# Nanobody design against a bacterial MIP18 family-like domain-containing protein

Target sequence: MDNYKLNAKEKEVVDILKEIKDPETDMDIVSLGLVYGFTIEGDSIDVWMDFQGNTPQCFFCKTLAWSIIEKISTEVINKLKSKFKSVRVVEATNPKIVYKSST

Starting nanobody, numbered sequentially like the target: EVQLVESGGGVVQPGGSLRLSCVASRITSSVFPMAWYRQTPGNQRDWLATIDLLGRTKYADSVKGRFTVSRDNAKNTVYLQMNSLRPEDTALYYCRDLPGDYWGQGTLVTVSS

Computed backbone of the complex, before any changes:
Amino acid sequence: MDNYKLNAKEKEVVDILKEIKDPETDMDIVSLGLVYGFTIEGDSIDVWMDFQGNTPQCFFCKTLAWSIIEKISTEVINKLKSKFKSVRVVEATNPKIVYKSST
Amino acid sequence: EVQLVESGGGVVQPGGSLRLSCVASRITSSVFPMAWYRQTPGNQRDWLATIDLLGRTKYADSVKGRFTVSRDNAKNTVYLQMNSLRPEDTALYYCRDLPGDYWGQGTLVTVSS
């Protein structure tokens, strides 16, 4: 029995993020483990990305080129800004590293 | 603040089973992987299992096939089902949300005859 259920807003975020593909593999960034997690606070969302390959459960476990990080970060912002007033893309193990912000 | 509380530990005979629980208190809507660790005296904490935001699981070789992690999002609870327990599984068991830097008190599992 699968006991893991997201609420409706959380599921919507996961589904949106699954539309974004890594250009090298053509696999979505959630299934690859690049999306580590996210935090929703009111109209704001932080998307925590494992771009440095530093989390203990990473599937993708490599440092990405900056051009790929930029492309993925831009797509995250573009896909989520219709749902959230503020969107940030941050590094999963060091949230002081902000890759992109909608504001 | 997020708090993690482990429970379900106890004393069990070899070959027995226990189910540990990890309850998370959330102030904001956060979706992150959760992991189980254990620690014996004089050693570092050993990673055992992780469940990610899709419900995918990974296990350390030492527990693969015997331990199962699951999550009940409605209760904000992650479980560790431990079967076929051995004396070497005796340890203090911890759960952790992986962005967090805090460890709780843990829950003690003792496997002895």
């Amino acid at each position: 029995m699968d006991n893991y259920k997201l609420n409706a807003k959380e599921k919507e975020v996961v589904d949106i993020l699954k539309e974004i593909k890594d250009p090298e593999t053509d696999m979505d960034i959630v299934s690859l483990g690049l999306v580590y997690g996210f935090t929703i606070e009111g109209d704001s969302i932080d998307v925590w990305m494992d771009f440095q390959g530093n989390t203990p459960q990473c599937f993708f476990c490599k440092t990405l080129a900056w051009s790929i990080i930029e492309k993925i970060s831009t797509e995250v912002i573009n896909k989520l800004k219709s749902k959230f007033k503020s969107v940030r893309v941050v590094e999963a193990t060091n949230p002081k590293i902000v890759y992109k912000s909608s504001t | 603040e997020v708090q993690l509380v482990e429970s379900g530990g106890g004393v069990v005979q070899p070959g027995g089973s226990l189910r540990l629980s990890c309850v998370a208190s959330r102030i904001t809507s956060s979706v992150f992987p959760m992991a189980w660790y254990r620690q014996t005296p004089g050693n570092q904490r050993d990673w055992l299992a992780t469940i990610d935001l899709l419900g995918r699981t990974k296990y350390a070789d030492s527990v693969k096939g015997r331990f199962t992690v699951s999550r009940d999002n409605a209760k904000n609870t992650v479980y560790l089902q431990m079967n076929s327990l051995r004396p070497e599984d005796t340890a203090l068991y911890y759960c952790r949300d992986l962005p967090g830097d805090y460890w709780g008190q843990g829950t003690l599992v003792t496997v002895s005859s």

All structures and binding outcomes here are predictions from modelled complexes, not measurements.

Variant 1. Leu53→His and Arg56→Tyr change CDR2, where Leu53 touches target Val35 and Tyr4, and Arg56 hydrogen-bonds to the backbone of target Val30 and Ser31. Predicted binding is weaker. No reliable pose emerges, so the loss cannot be traced to either edit.

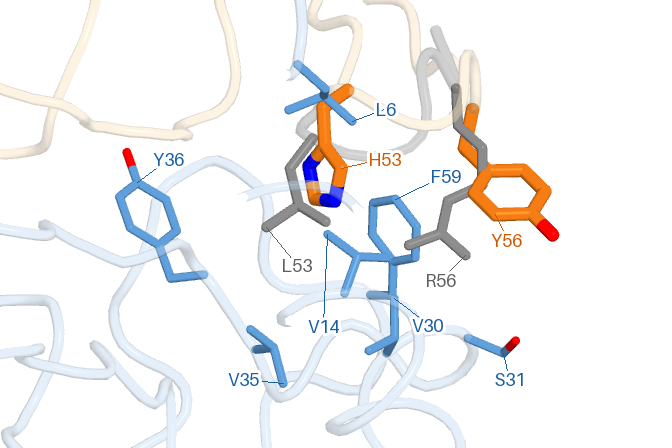
Leu53→His and Arg56→Tyr near target Val30, Ser31 and Val35, with old side chains gray, new ones orange and target residues blue. Here and below, any dashes link polar atoms that lie close in one sampled model; the text counts only contacts that most of the models share.

Variant 2. Ser30→Tyr and Phe32→Val alter CDR1. Ser30 hydrogen-bonds to target Thr39, while Phe32 lies against target Tyr36, Gly37, Phe38 and Trp48. Predicted affinity hardly moves. Tyr30 rests on Thr39 and Val32 keeps only Tyr36, suggesting that the ring at 32 is dispensable here or that Tyr30 compensates.

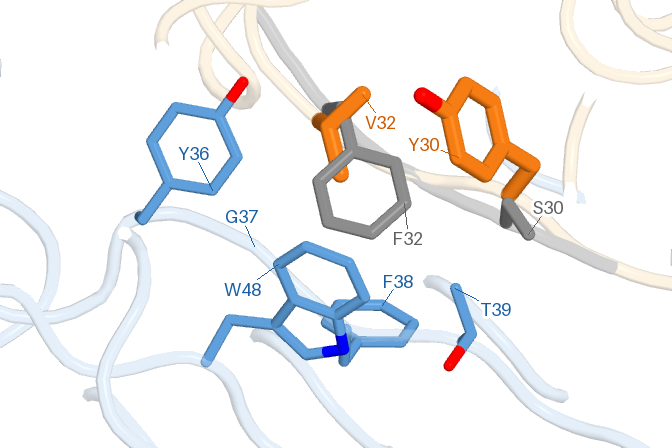
Ser30→Tyr and Phe32→Val beside target Tyr36, Phe38, Thr39 and Trp48.

Variant 3. Val31→Ser replaces a CDR1 residue that sits against target Leu6, Glu10 and Phe38 and pairs backbones with Phe38. The edit is expected to hurt. The model finds no dependable pose; serine may be too small and polar to replace that packing.

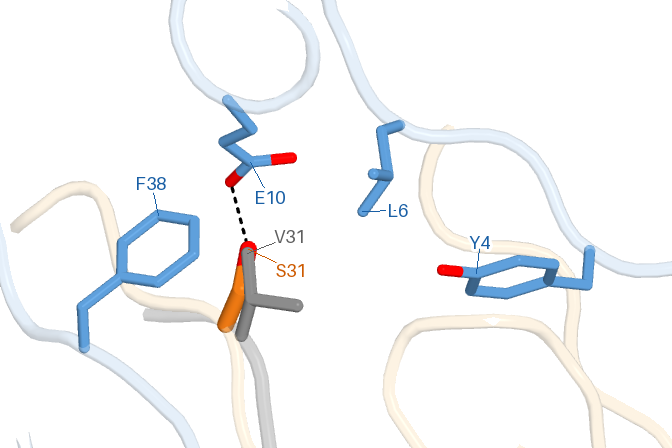
Val31→Ser near target Leu6, Glu10 and Phe38.

Variant 4. Gly55→Asp adds a charge at a CDR2 position that only grazes target Tyr4. The modelled interaction is essentially unchanged. Asp55 remains just as peripheral, which probably explains the tolerance.

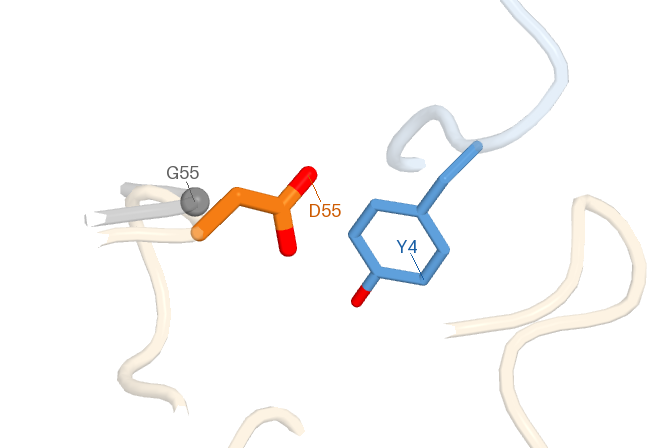
Gly55→Asp beside target Tyr4.

Variant 5. Leu54→Arg swaps a CDR2 residue resting on target Val30. Predicted binding stays about level. Arg54 touches both Val30 and Ser31, its long aliphatic stem plausibly standing in for leucine.

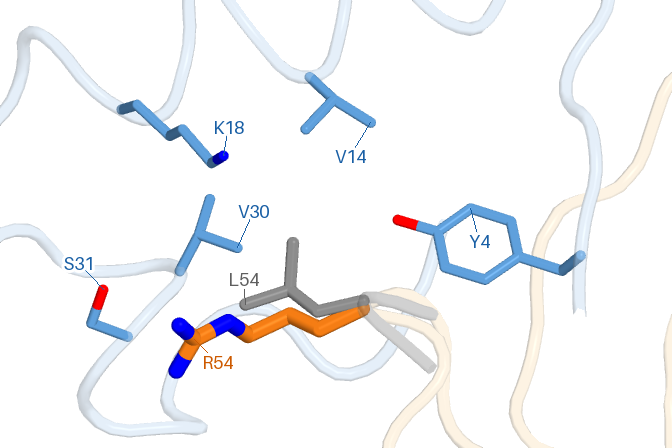
Leu54→Arg near target Val30 and Ser31.

Variant 6. Leu53→Gln and Leu54→Met replace the leucines lying against target Val35 and Val30, respectively. Predicted affinity decreases, and the pose becomes uncertain. Since position 54 tolerates arginine, the polar Gln53 is the likelier cause, though it is not tested alone.

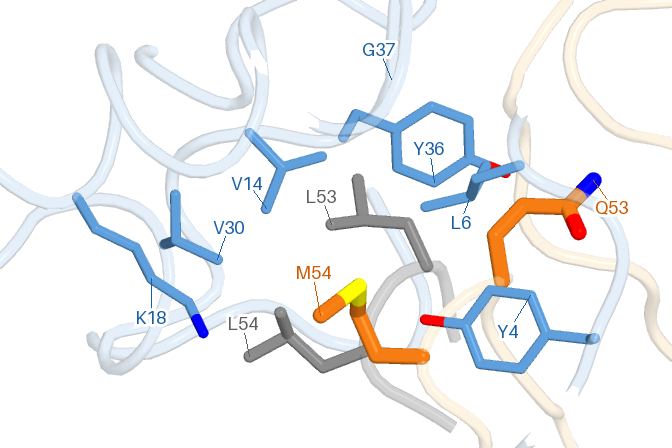
Leu53→Gln and Leu54→Met near target Val14, Val30 and Tyr36.

Variant 7. Ser30→Thr adds a methyl group to the serine that hydrogen-bonds to target Thr39. No real change in binding is predicted. Thr30 merely brushes target Glu10, Phe38 and Thr39, so the lost bond appears to matter little.

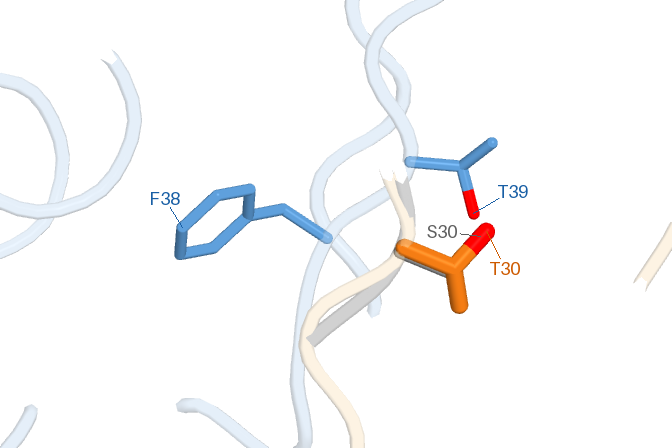
Ser30→Thr beside target Phe38 and Thr39.

Variant 8. Ser29→Arg comes with Leu98→Ile. In CDR1, Ser29 hydrogen-bonds to target Glu10 and pairs backbones with Ile40; in CDR3, Leu98 contacts target Tyr36 and Pro56. The modelled interaction holds steady. Arg29 forms a salt bridge with Glu10, and the other contacts of both positions persist. Trading one polar link for another seems to gain little, and the starting design remains the baseline.

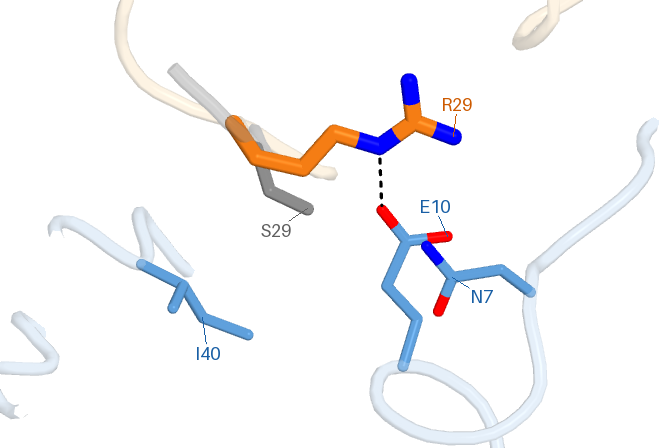
Ser29→Arg near target Glu10 and Ile40.

Variant 9. Leu53→Glu and Leu54→Pro remove the side chains touching target Val35 and Val30. Together they are expected to hurt. With no trustworthy pose the cause is unclear, but a charge against a hydrophobic surface and a proline constraining the loop are both plausible.

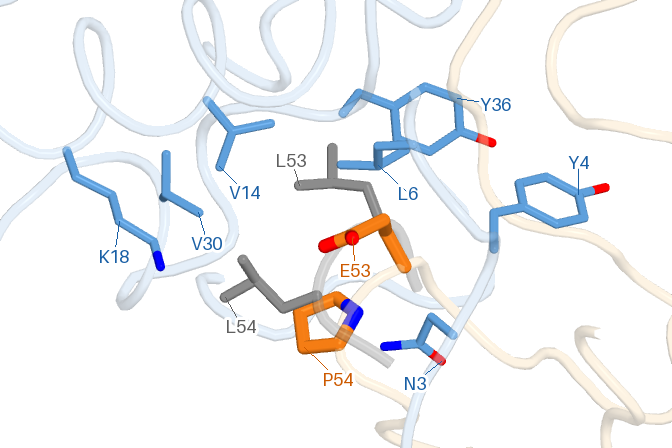
Leu53→Glu and Leu54→Pro near target Leu6, Val14 and Val30.

Variant 10. Leu98→Glu puts an acid where CDR3 meets target Tyr36 and Pro56. Predicted affinity increases, and this variant becomes the baseline. Glu98 keeps only the Tyr36 contact, so the contacts do not explain the gain.

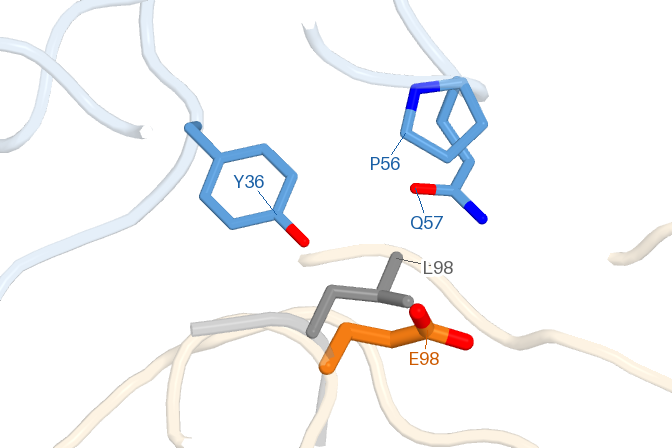
Leu98→Glu near target Tyr36, Pro56 and Gln57.

Variant 11. Val31→Ser is paired with Asp52→Ile. Val31 lies against target Leu6, Glu10 and Phe38, whereas Asp52, in CDR2, scarcely reaches target Tyr4. The modelled interaction gets much stronger, and both edits carry forward. Ser31 hydrogen-bonds to the Phe38 backbone, Ile52 settles against target Tyr36 and Phe59, and the binder's Tyr37 and Trp47 reach target Gln57. Given variant 3, the new hydrophobic packing of Ile52 is the likelier source, but that edit is never isolated and the baseline now includes Glu98.

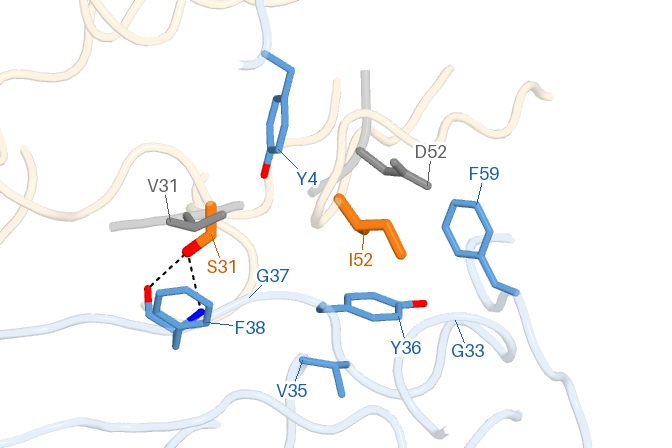
Val31→Ser and Asp52→Ile near target Tyr36, Phe38 and Phe59.

Variant 12. Ser31→Gly removes the side chain bonded to the backbone of target Phe38, and Thr50→Arg lengthens a CDR2 residue touching target Gln57. Predicted binding is stronger, making this the baseline. The pose shifts: Gly31 hydrogen-bonds through its backbone to target Tyr4, and Arg50 both lies against and hydrogen-bonds to target Tyr36. The binder's Thr28 and Ser29 gain bonds to target Thr39 and Trp48, respectively. Glycine's flexibility may let CDR1 reseat while arginine's reach secures Tyr36.

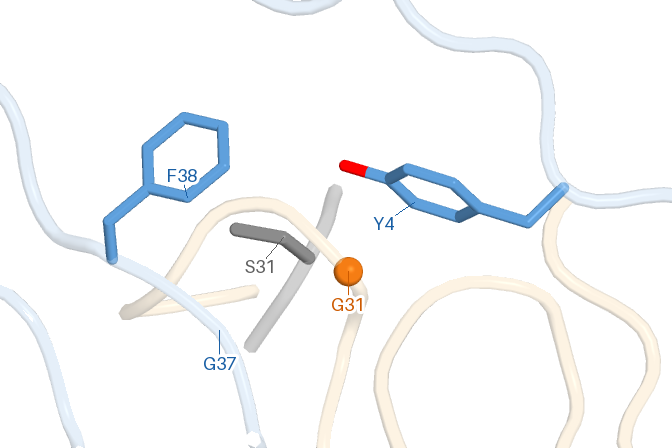
Ser31→Gly near target Tyr4, Gly37 and Phe38.

Variant 13. Leu54→Val and Lys58→Arg are conservative CDR2 edits. Leu54 touches target Val30, while Lys58 forms a salt bridge with target Asp50 and hydrogen-bonds to the Gly33 backbone. Predicted affinity decreases sharply. Val54 keeps its contact, but Arg58 gives up both polar links and lies against target Gln57 and Phe59; CDR3 also loses contacts with target Thr93 and Pro95. The bulkier guanidinium probably fits the lysine's site poorly, although Val54 may contribute.

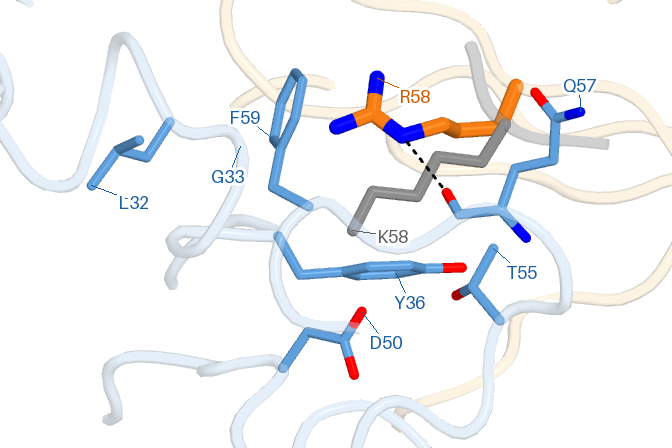
Lys58→Arg near target Gly33, Asp50, Gln57 and Phe59.

Variant 14. Gly31→Ser restores a side chain where glycine's backbone bonds to target Tyr4. The modelled interaction gets weaker. Ser31 hydrogen-bonds to target Glu10 and Phe38, but the binder's Thr28 and Ser29 lose their bonds to target Thr39 and Trp48. With Arg50 present, glycine thus appears to support a better placement of the whole loop.

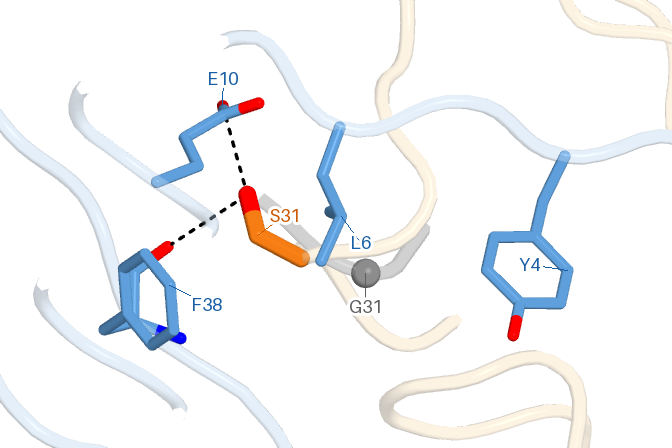
Gly31→Ser near target Tyr4, Glu10 and Phe38.

Variant 15. Ser29→Leu accompanies Gly31→Ser. In the baseline, Ser29 hydrogen-bonds to target Thr39 and Trp48, and Gly31 to target Tyr4. Predicted binding is much weaker. Ser31 again engages Glu10 and Phe38, while Leu29 finds no lasting partner. The drop exceeds that of variant 14, which points to an added cost from leucine.

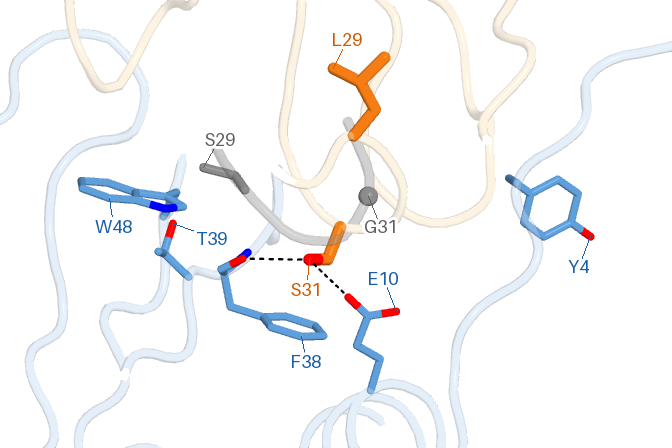
Ser29→Leu and Gly31→Ser near target Glu10, Phe38, Thr39 and Trp48.

Variant 16. Ser29→Leu alone removes the hydroxyl bonded to target Thr39 and Trp48. It is expected to hurt badly. Leu29 makes no stable contact, and the binder's Thr28 and Ser30 lose their backbone bonds to target Thr39 and Phe38. Ser29 seems to anchor the loop in this pose, although arginine was tolerated there in the starting pose.

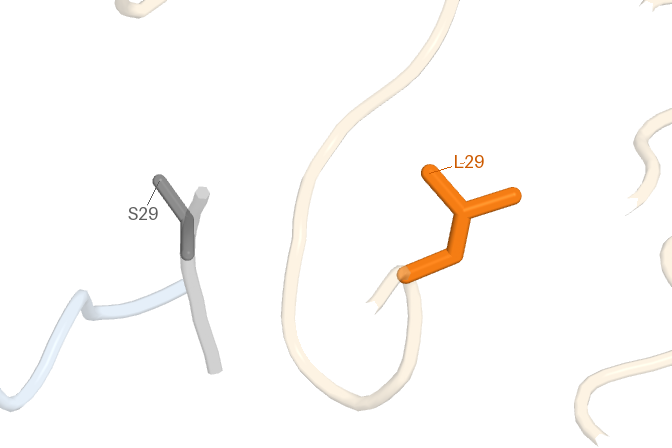
Ser29→Leu, with the old binder laid onto the new pose and no target residue close enough to draw.

Variant 17. Pro99→Gly and Asp101→Gly strip CDR3 side chains that rest on target Trp48 and Pro95, respectively. The modelled interaction gets far weaker. Gly99 only skims the surface, Gly101 has no steady contact, and CDR1 loses its bonds to target Thr39 and Trp48. Lost packing and a floppier loop are likely reasons, with neither edit tested separately.

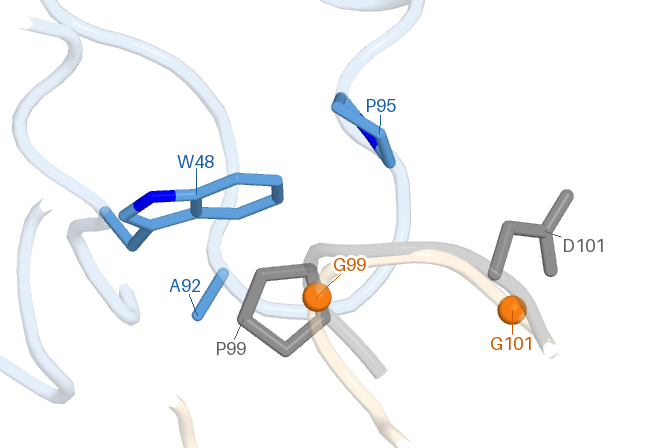
Pro99→Gly and Asp101→Gly near target Trp48, Ala92 and Pro95.

The best design overall is variant 12, which differs from the start by Val31→Gly, Thr50→Arg, Asp52→Ile and Leu98→Glu. Its modelled interface is confident, and its predicted binding is much stronger than the starting nanobody's.

Final sequence: EVQLVESGGGVVQPGGSLRLSCVASRITSSGFPMAWYRQTPGNQRDWLARIILLGRTKYADSVKGRFTVSRDNAKNTVYLQMNSLRPEDTALYYCRDEPGDYWGQGTLVTVSS

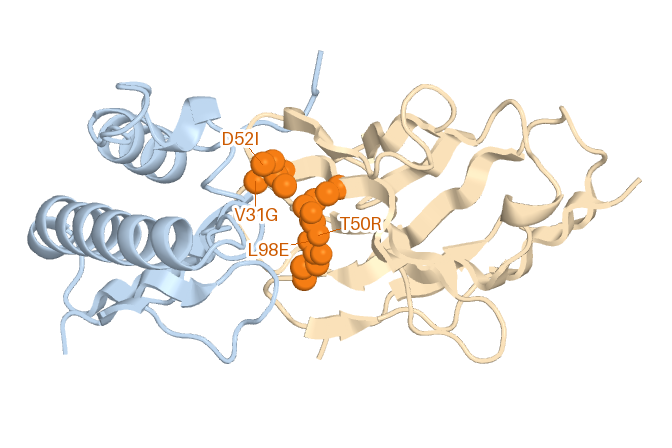
The whole final complex, with the target pale blue, the binder pale orange and side chains that differ from the start as orange spheres.

The predictions favor a binder that follows the target strand from Tyr36 to Thr39. In CDR1, that means a small hydrogen-bonding residue at 29 for target Thr39 and Trp48, backbone pairing between position 30 and target Phe38, and glycine at 31. In CDR2, they favor Arg50 and a hydrophobic Ile52 against target Tyr36, leucine at 53 against target Val14, Val35 and Phe38, and lysine at 58 for target Asp50 and Gly33. In CDR3, they favor Glu98, now beside target Thr93, with Pro99 and Asp101 covering target Trp48 and Pro95.

Binder positions 30, 54 and 55 accept some change in the starting pose, though that tolerance may not survive the shift. The models argue against leucine at 29, serine at 31 in the final pose, and paired glycines at 99 and 101. Polar replacements at 53 and arginine at 58 also look best avoided, although each appears only alongside another edit.